The starting design was a 64-residue minibinder that rested its second and third helices against a largely helical surface of extracellular globin-3 from Oligochaeta.

Target sequence: MLRQLLVLVGLAVVCLADEHEHCCSEEDHRIVQKQWDILWRDTESSKIKIGFGRLLLTKLAKDIPDVNDLFKRVDIEHAEGPKFSAHALRILNGLDLAINLLDDPPALDAALDHLAHQHEVREGVQKAHFKKFGEILATGLPQVLDDYDALAWKSCLKGILTKISSRLNA

Starting design: QIKKKSFEDMIERLKSIKKKLEKKPKKDLTIKERIAYWFLKTFGVDGKSDEQAVKIALKFFKEQ

A model of the two together, with the target as the first chain:
Amino acid sequence: MLRQLLVLVGLAVVCLADEHEHCCSEEDHRIVQKQWDILWRDTESSKIKIGFGRLLLTKLAKDIPDVNDLFKRVDIEHAEGPKFSAHALRILNGLDLAINLLDDPPALDAALDHLAHQHEVREGVQKAHFKKFGEILATGLPQVLDDYDALAWKSCLKGILTKISSRLNA
Amino acid sequence: QIKKKSFEDMIERLKSIKKKLEKKPKKDLTIKERIAYWFLKTFGVDGKSDEQAVKIALKFFKEQ
């Protein structure tokens, strides 16, 4: 009883550093990495990942129509075509890179800082786009995972997406 | 007329696919099938569906 209470208090103290939110703890990133691996482990083709990315970006552009202007360079008008497919894969591989580094905080920080610089220089990219993208993921992941852990995913994705968008002024 | 009939044929094909996926428990669906089902729920599969979304869904199944 007392031993288990002290462990729970210790974990709660670490998480309460952010006051209002479940933090992306060591256990959380392990859960996220495992569930992300389950999504792709049995797929033998990047086409499934591309399809997921295409869906996420098409939904983003439907929810925030101004995004269509941003994606003209990658030919969202022909979203089934090769330019948009390549972009969809770049987006999913960016997530994959970040998720695979959750257990190496110094490397993760370097990777996310690099991604933040890349987005900082793109005209029209806004923090709201990243927030909506995270919301779309939170809706979709429960549809595809058997054991979706909402707190782990929300906290870790928020950390990732907030860092990537951290250099944007709008 | 030909374009409208072709679009209606695409919609009917997607409706058939959606019904087939609904008959299985989620645990019996592949990840591809789960993503496809989520897409079909998100964008709909009726005559009001976005033509682009319908084309994307059909391409996703053809790439199998």

Nothing was measured experimentally; all structures and binding outcomes were computed.

On binder helix 2, Ile31, Ile35, Trp38 and Phe39 covered a hydrophobic patch that included target Leu39, Phe52, Leu55 and Leu56. At one edge, binder Lys26 and Arg34 hydrogen-bonded to the target backbone between Pro142 and Leu145. On helix 3, binder Ile56 lay against target Arg54 and Ala79, and binder Phe60 against target Ile48 and Gly51.

## Variant 1: I31V and I56V

When I31V and I56V were applied, predicted binding stayed about level. Binder residue 31 still met target Leu39, while residue 56 kept target Arg54 and Ala79 and added Leu55. Both sites apparently tolerated a smaller branched side chain. The starting design was retained.

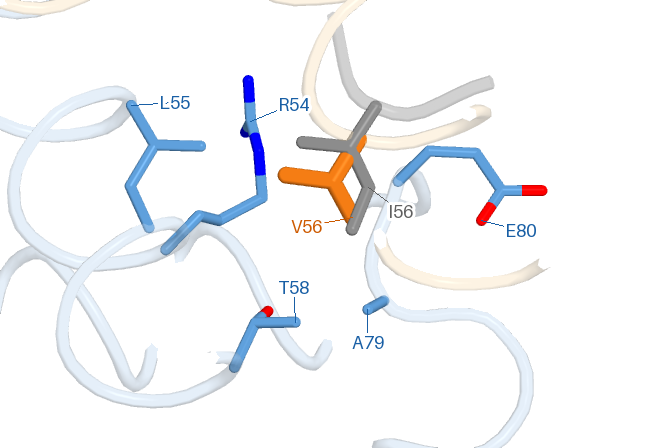
I56V beside target Arg54, Leu55 and Ala79, with the old side chain gray, the new one orange and target residues blue. Dashes in these pictures mark polar contacts in a single prediction; the text follows the consensus of the predictions, so the two can differ.

## Variant 2: R34M and T42E

Following R34M and T42E, the complex showed greatly impaired predicted binding, and the binder could not be placed reliably. Methionine cannot reproduce the salt bridge from binder Arg34 to target Asp146, or its hydrogen bond to the target Val144 backbone. This was a plausible cause, although replacing binder Thr42, next to target Lys59, may have contributed.

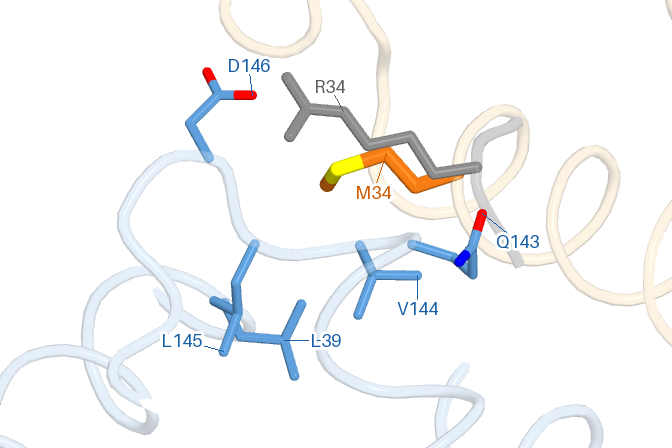
R34M with target Val144, Leu145 and Asp146.

## Variant 3: K41F and Q64M

Introducing K41F and Q64M gave looser modelled binding. Binder Lys41 had hydrogen-bonded to target Gln143, whereas phenylalanine, lacking a side-chain donor, found no lasting partner. Binder residue 64 had no stable contact before or after, making the lost bond the likelier explanation.

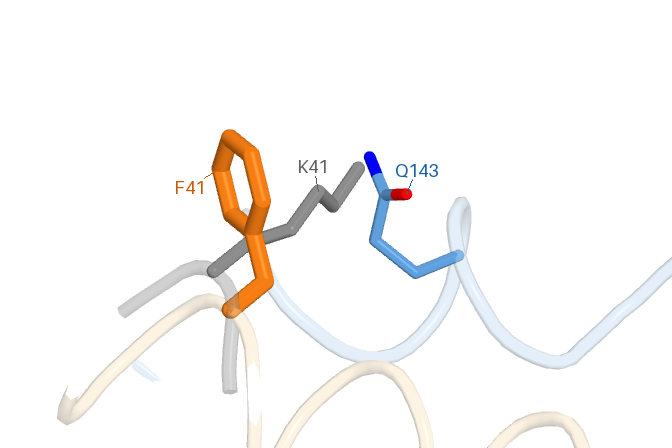
K41F with target Gln143.

## Variant 4: K26D and I35F

The binder bearing K26D and I35F was predicted to bind far worse than the best design so far, and no dependable pose emerged. Aspartate cannot donate the hydrogen bonds that binder Lys26 made to the backbone of target Pro142 and Leu145. A ring in place of binder Ile35 might also have crowded target Phe52; the effects were not separated.

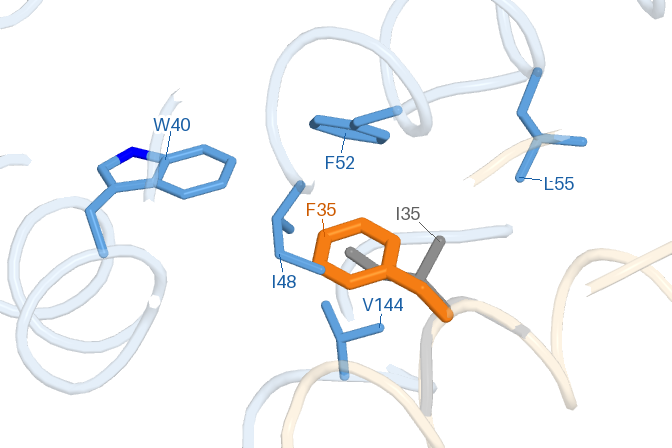
I35F among target Ile48, Phe52, Leu55 and Val144.

## Variant 5: Q52R and A53Y

Q52R and A53Y raised the binder's expected affinity. Like the glutamine before it, binder Arg52 hydrogen-bonded to the target Ile76 backbone and touched target Ala79. Binder Tyr53 reached target Lys62, where alanine had made no lasting contact. The added surface may have helped, though neither mutation was tried alone. Both were carried forward.

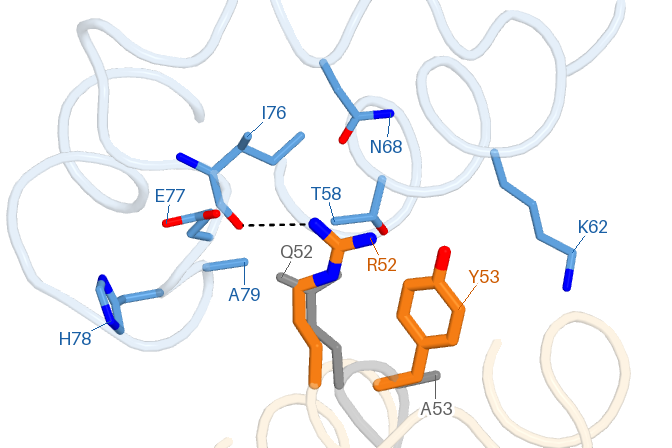
Q52R and A53Y with target Lys62, Ile76 and Ala79.

## Variant 6: F60L

When F60L was applied, computed binding went down. Binder Phe60 had spanned target Ile48 and Gly51, but leucine reached only Gly51. Glycine leaves a shallow hollow on a helix, which a broad ring probably covered better.

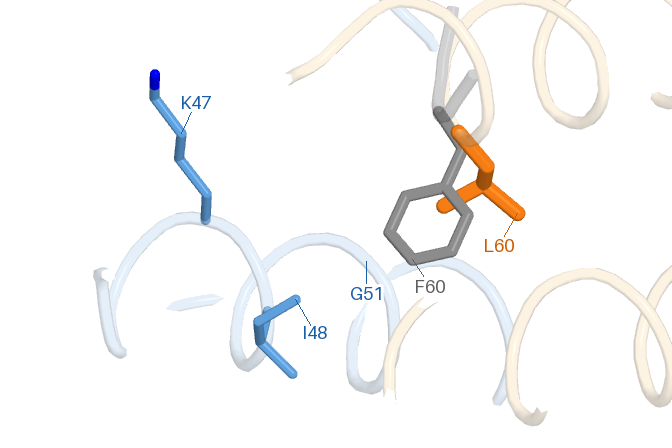
F60L with target Lys47, Ile48 and Gly51.

## Variant 7: W38F and F43L

After W38F and F43L, predicted binding was essentially unchanged. The smaller ring at binder position 38 kept target Gly140 and Gln143 and gained Thr139, but lost target Phe52, Leu55, Leu56 and Ile136. Binder Phe39 picked up target Phe52 and Leu56, perhaps compensating. Binder Leu43 stayed against target Lys59, trading the packing with target Thr58 and Lys62 for a backbone hydrogen bond to the latter. The pair was not kept.

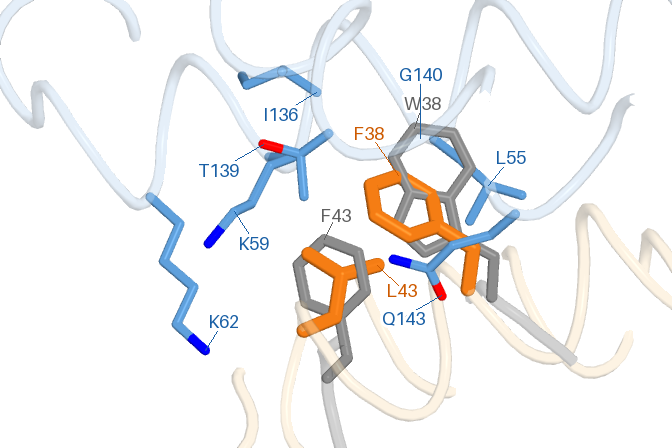
W38F and F43L with target Lys59, Lys62, Thr139, Gly140 and Gln143.

## Variant 8: K32P and F43E

Introducing K32P and F43E produced tighter predicted binding. Binder Glu43 formed salt bridges with target Lys59 and Lys62, which phenylalanine had merely leaned against, and binder Pro32 preserved the contact with target Ile48. Charge pairing plausibly outweighed the loss of contacts between binder Arg52 and target Ile76 and Ala79, although proline may also have steadied the start of helix 2. Both mutations were adopted.

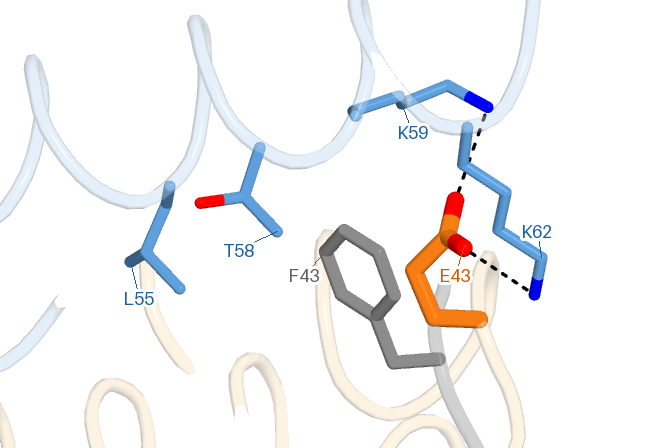
F43E with target Thr58, Lys59 and Lys62.

## Variant 9: K3N and W38F

The binder carrying K3N and W38F was predicted to hold the target better than the best design so far. Binder Phe38 again settled on target Thr139, Gly140 and Gln143, giving up Phe52, Leu56 and Ile136. Binder residue 3 made no lasting contact in either form, and binder Glu43 now lay near the like-charged target Asp63. These contacts did not explain the gain. Both mutations were kept.

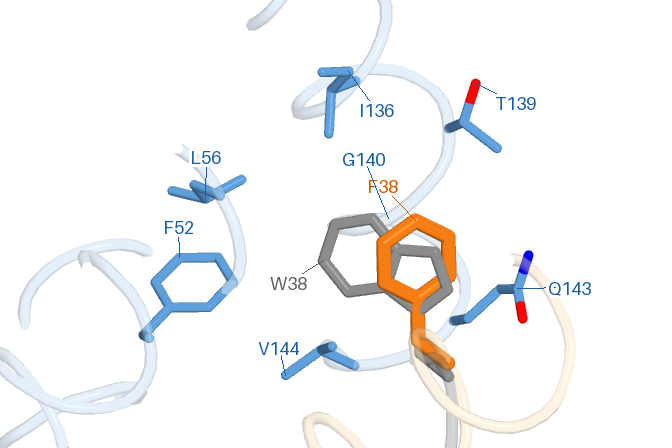
W38F with target Phe52, Thr139, Gly140 and Gln143.

## Variant 10: E33Q

E33Q left the expected affinity about equal and was not adopted. Neither side chain at binder position 33 engaged the target steadily, so its charge seemed to matter little.

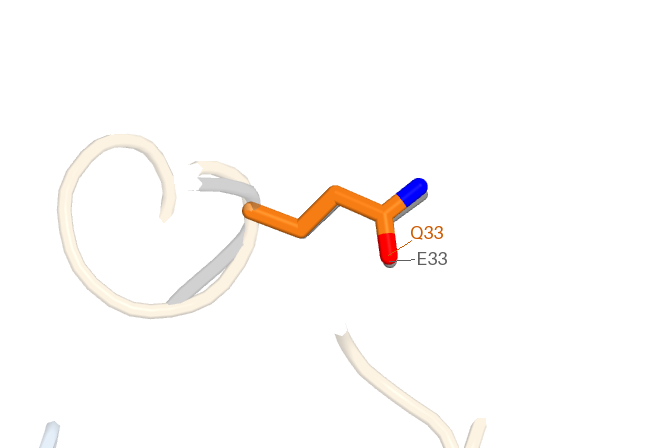
E33Q, with no target residue near enough to draw.

## Variant 11: E43L and Q64N

With E43L and Q64N applied, predicted binding fell. Binder Leu43 still touched target Lys59 and made a backbone hydrogen bond to target Lys62, but the salt bridges were gone. Fuller contact between binder residue 64 and target Ile48 apparently did not compensate, consistent with a preference for an acid at position 43.

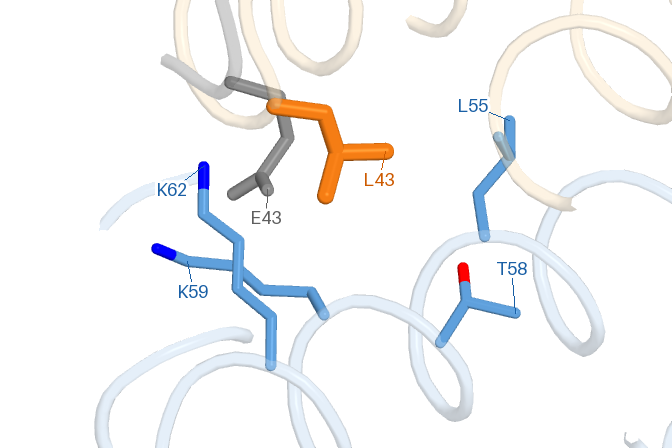
E43L with target Thr58, Lys59 and Lys62.

## Variant 12: R34E

Following R34E, modelled binding was severely impaired, with no reliable bound arrangement. The mutation removed the group that had bonded to target Asp146 and the Val144 backbone, substituting a charge likely to repel the aspartate. This single change showed how much the predicted interface depended on binder position 34.

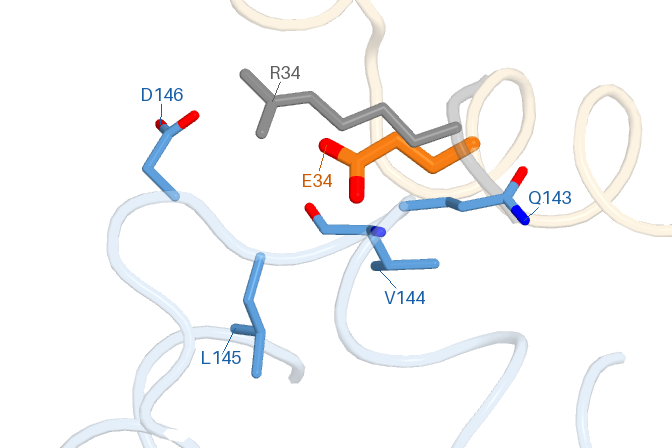
R34E laid onto the earlier design's pose, beside target Val144 and Asp146.

## Variant 13: A36L

Introducing A36L led to tighter computed binding, and the mutation was carried forward. Neither alanine nor leucine made a persistent target contact, so the interface offered no explanation. Leucine may have improved packing within the binder.

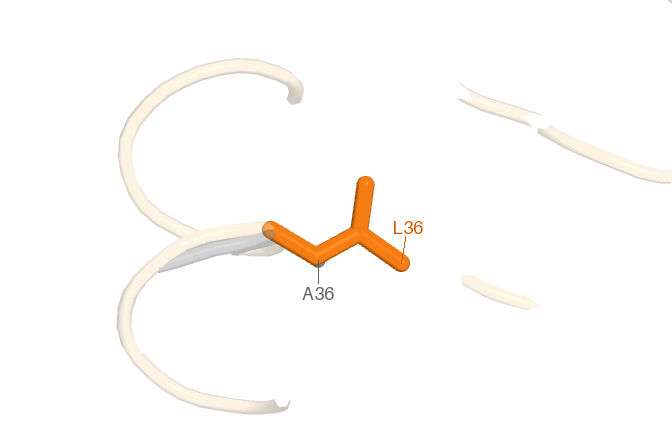
A36L, with no target residue close enough to show.

## Variant 14: P32I and A57I

The binder bearing P32I and A57I was predicted to bind less well than the best design so far. Binder residue 32 still met target Ile48, and binder Ile57 pressed on target Leu55, which alanine had only grazed. However, binder Ile31 lost target Val144, and binder Arg52 lost a salt bridge it had by then formed with target Glu77. The extra bulk may have shifted the helices.

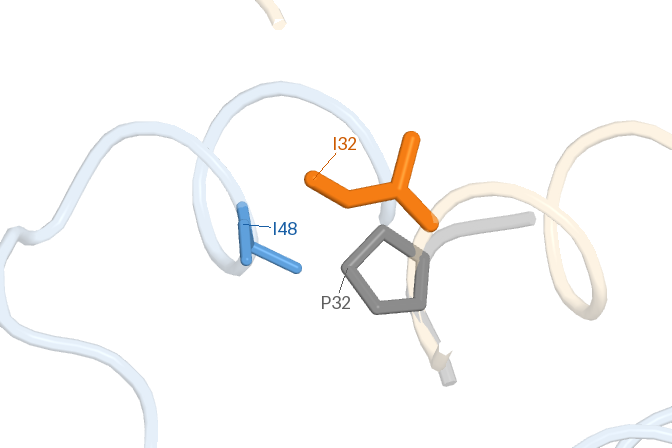
P32I with target Ile48.

## Variant 15: I35Q and F60W

I35Q and F60W sharply lowered the expected affinity. Binder Gln35 kept isoleucine's neighbours, target Phe52 and Val144, but placing an amide among them was probably costly. Binder Trp60 retained target Ile48 and Gly51 while losing Leu55. Either mutation could have been responsible.

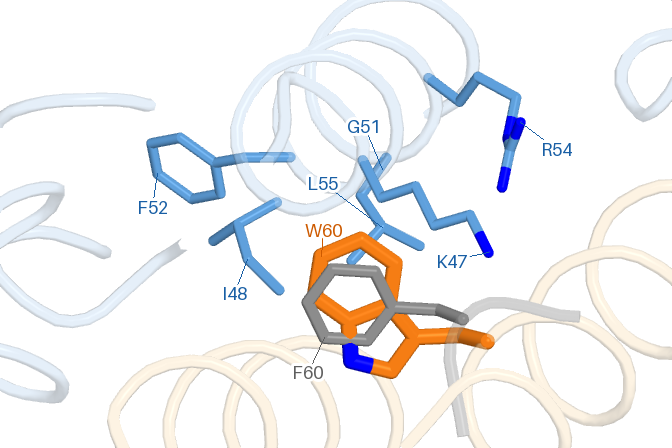
F60W with target Ile48, Gly51 and Leu55.

## Variant 16: F39K

When F39K was applied, predicted binding dropped steeply. Binder Phe39 had nestled among target Phe52, Leu55, Leu56 and Lys59; lysine kept only Leu55 and hydrogen-bonded to target Thr58. Binder Glu43 also lost its salt bridges. A positive charge seemed ill suited to a hydrophobic patch bordered by lysines.

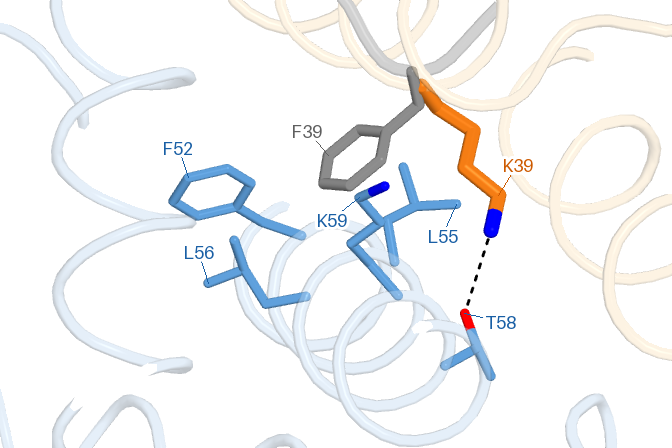
F39K among target Phe52, Leu55, Leu56, Thr58 and Lys59.

## Variant 17: R52Y and I56E

After R52Y and I56E, the complex showed much weaker predicted binding. Binder Tyr52 touched target Thr58 and Ile76 but lacked arginine's hydrogen bond to target Asn68 and salt bridge to target Glu77. Binder Glu56 gained a salt bridge with target Arg54 while losing target Thr58, Ala79 and Glu80. The new charge pair apparently could not offset the combined losses.

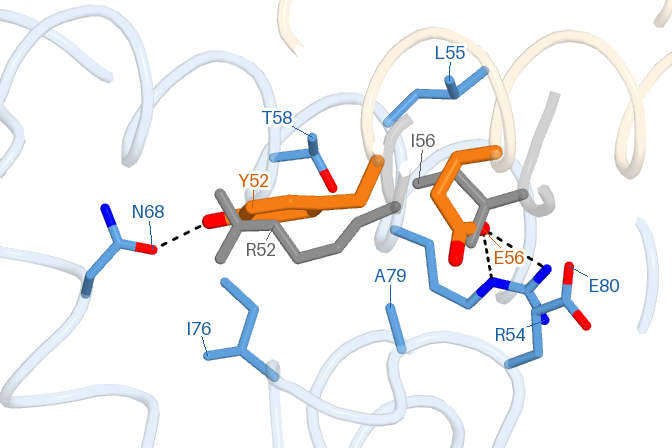
I56E and R52Y with target Arg54, Thr58, Asn68 and Ile76.

## Final design and target preferences

The best design overall was variant 13, carrying K3N, K32P, A36L, W38F, F43E, Q52R and A53Y. It was predicted to bind far better than the starting design, through a confidently modelled interface.

Final design: QINKKSFEDMIERLKSIKKKLEKKPKKDLTIPERILYFFLKTEGVDGKSDERYVKIALKFFKEQ

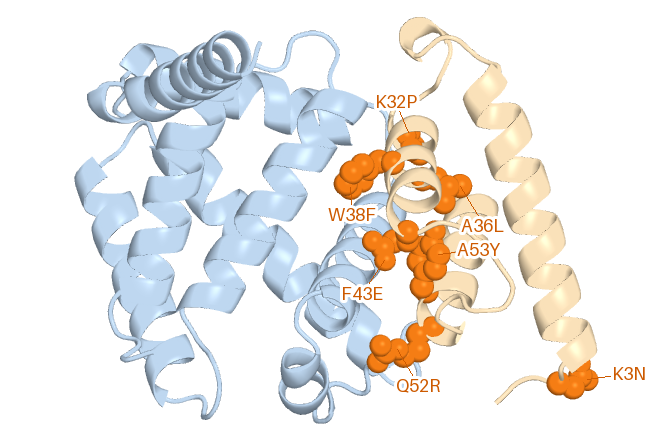
The final complex, with the target pale blue, the binder pale orange and side chains that differ from the start as orange spheres.

The predictions favored a hydrophobic centre: binder Phe39 on target Phe52, Leu55 and Leu56, and binder Phe60 over target Ile48 and Gly51, supported by branched nonpolar residues at binder positions 31, 35 and 56. Binder position 38 accepted either tryptophan or phenylalanine. Around this centre they favored complementary charges, above all binder Arg34 against target Asp146. Paired mutations also supported, less directly, binder Glu43 beside target Lys59 and Lys62, binder Arg52 near target Glu77, and a hydrogen-bond donor at binder position 26.

The predictions most clearly disfavored an acid at binder position 34, lysine at 39 and leucine at 60. Variants with polar residues at 35 or 56, or extra bulk at 35, 57 or 60, also fared poorly, although each carried a second mutation that could have shared the blame.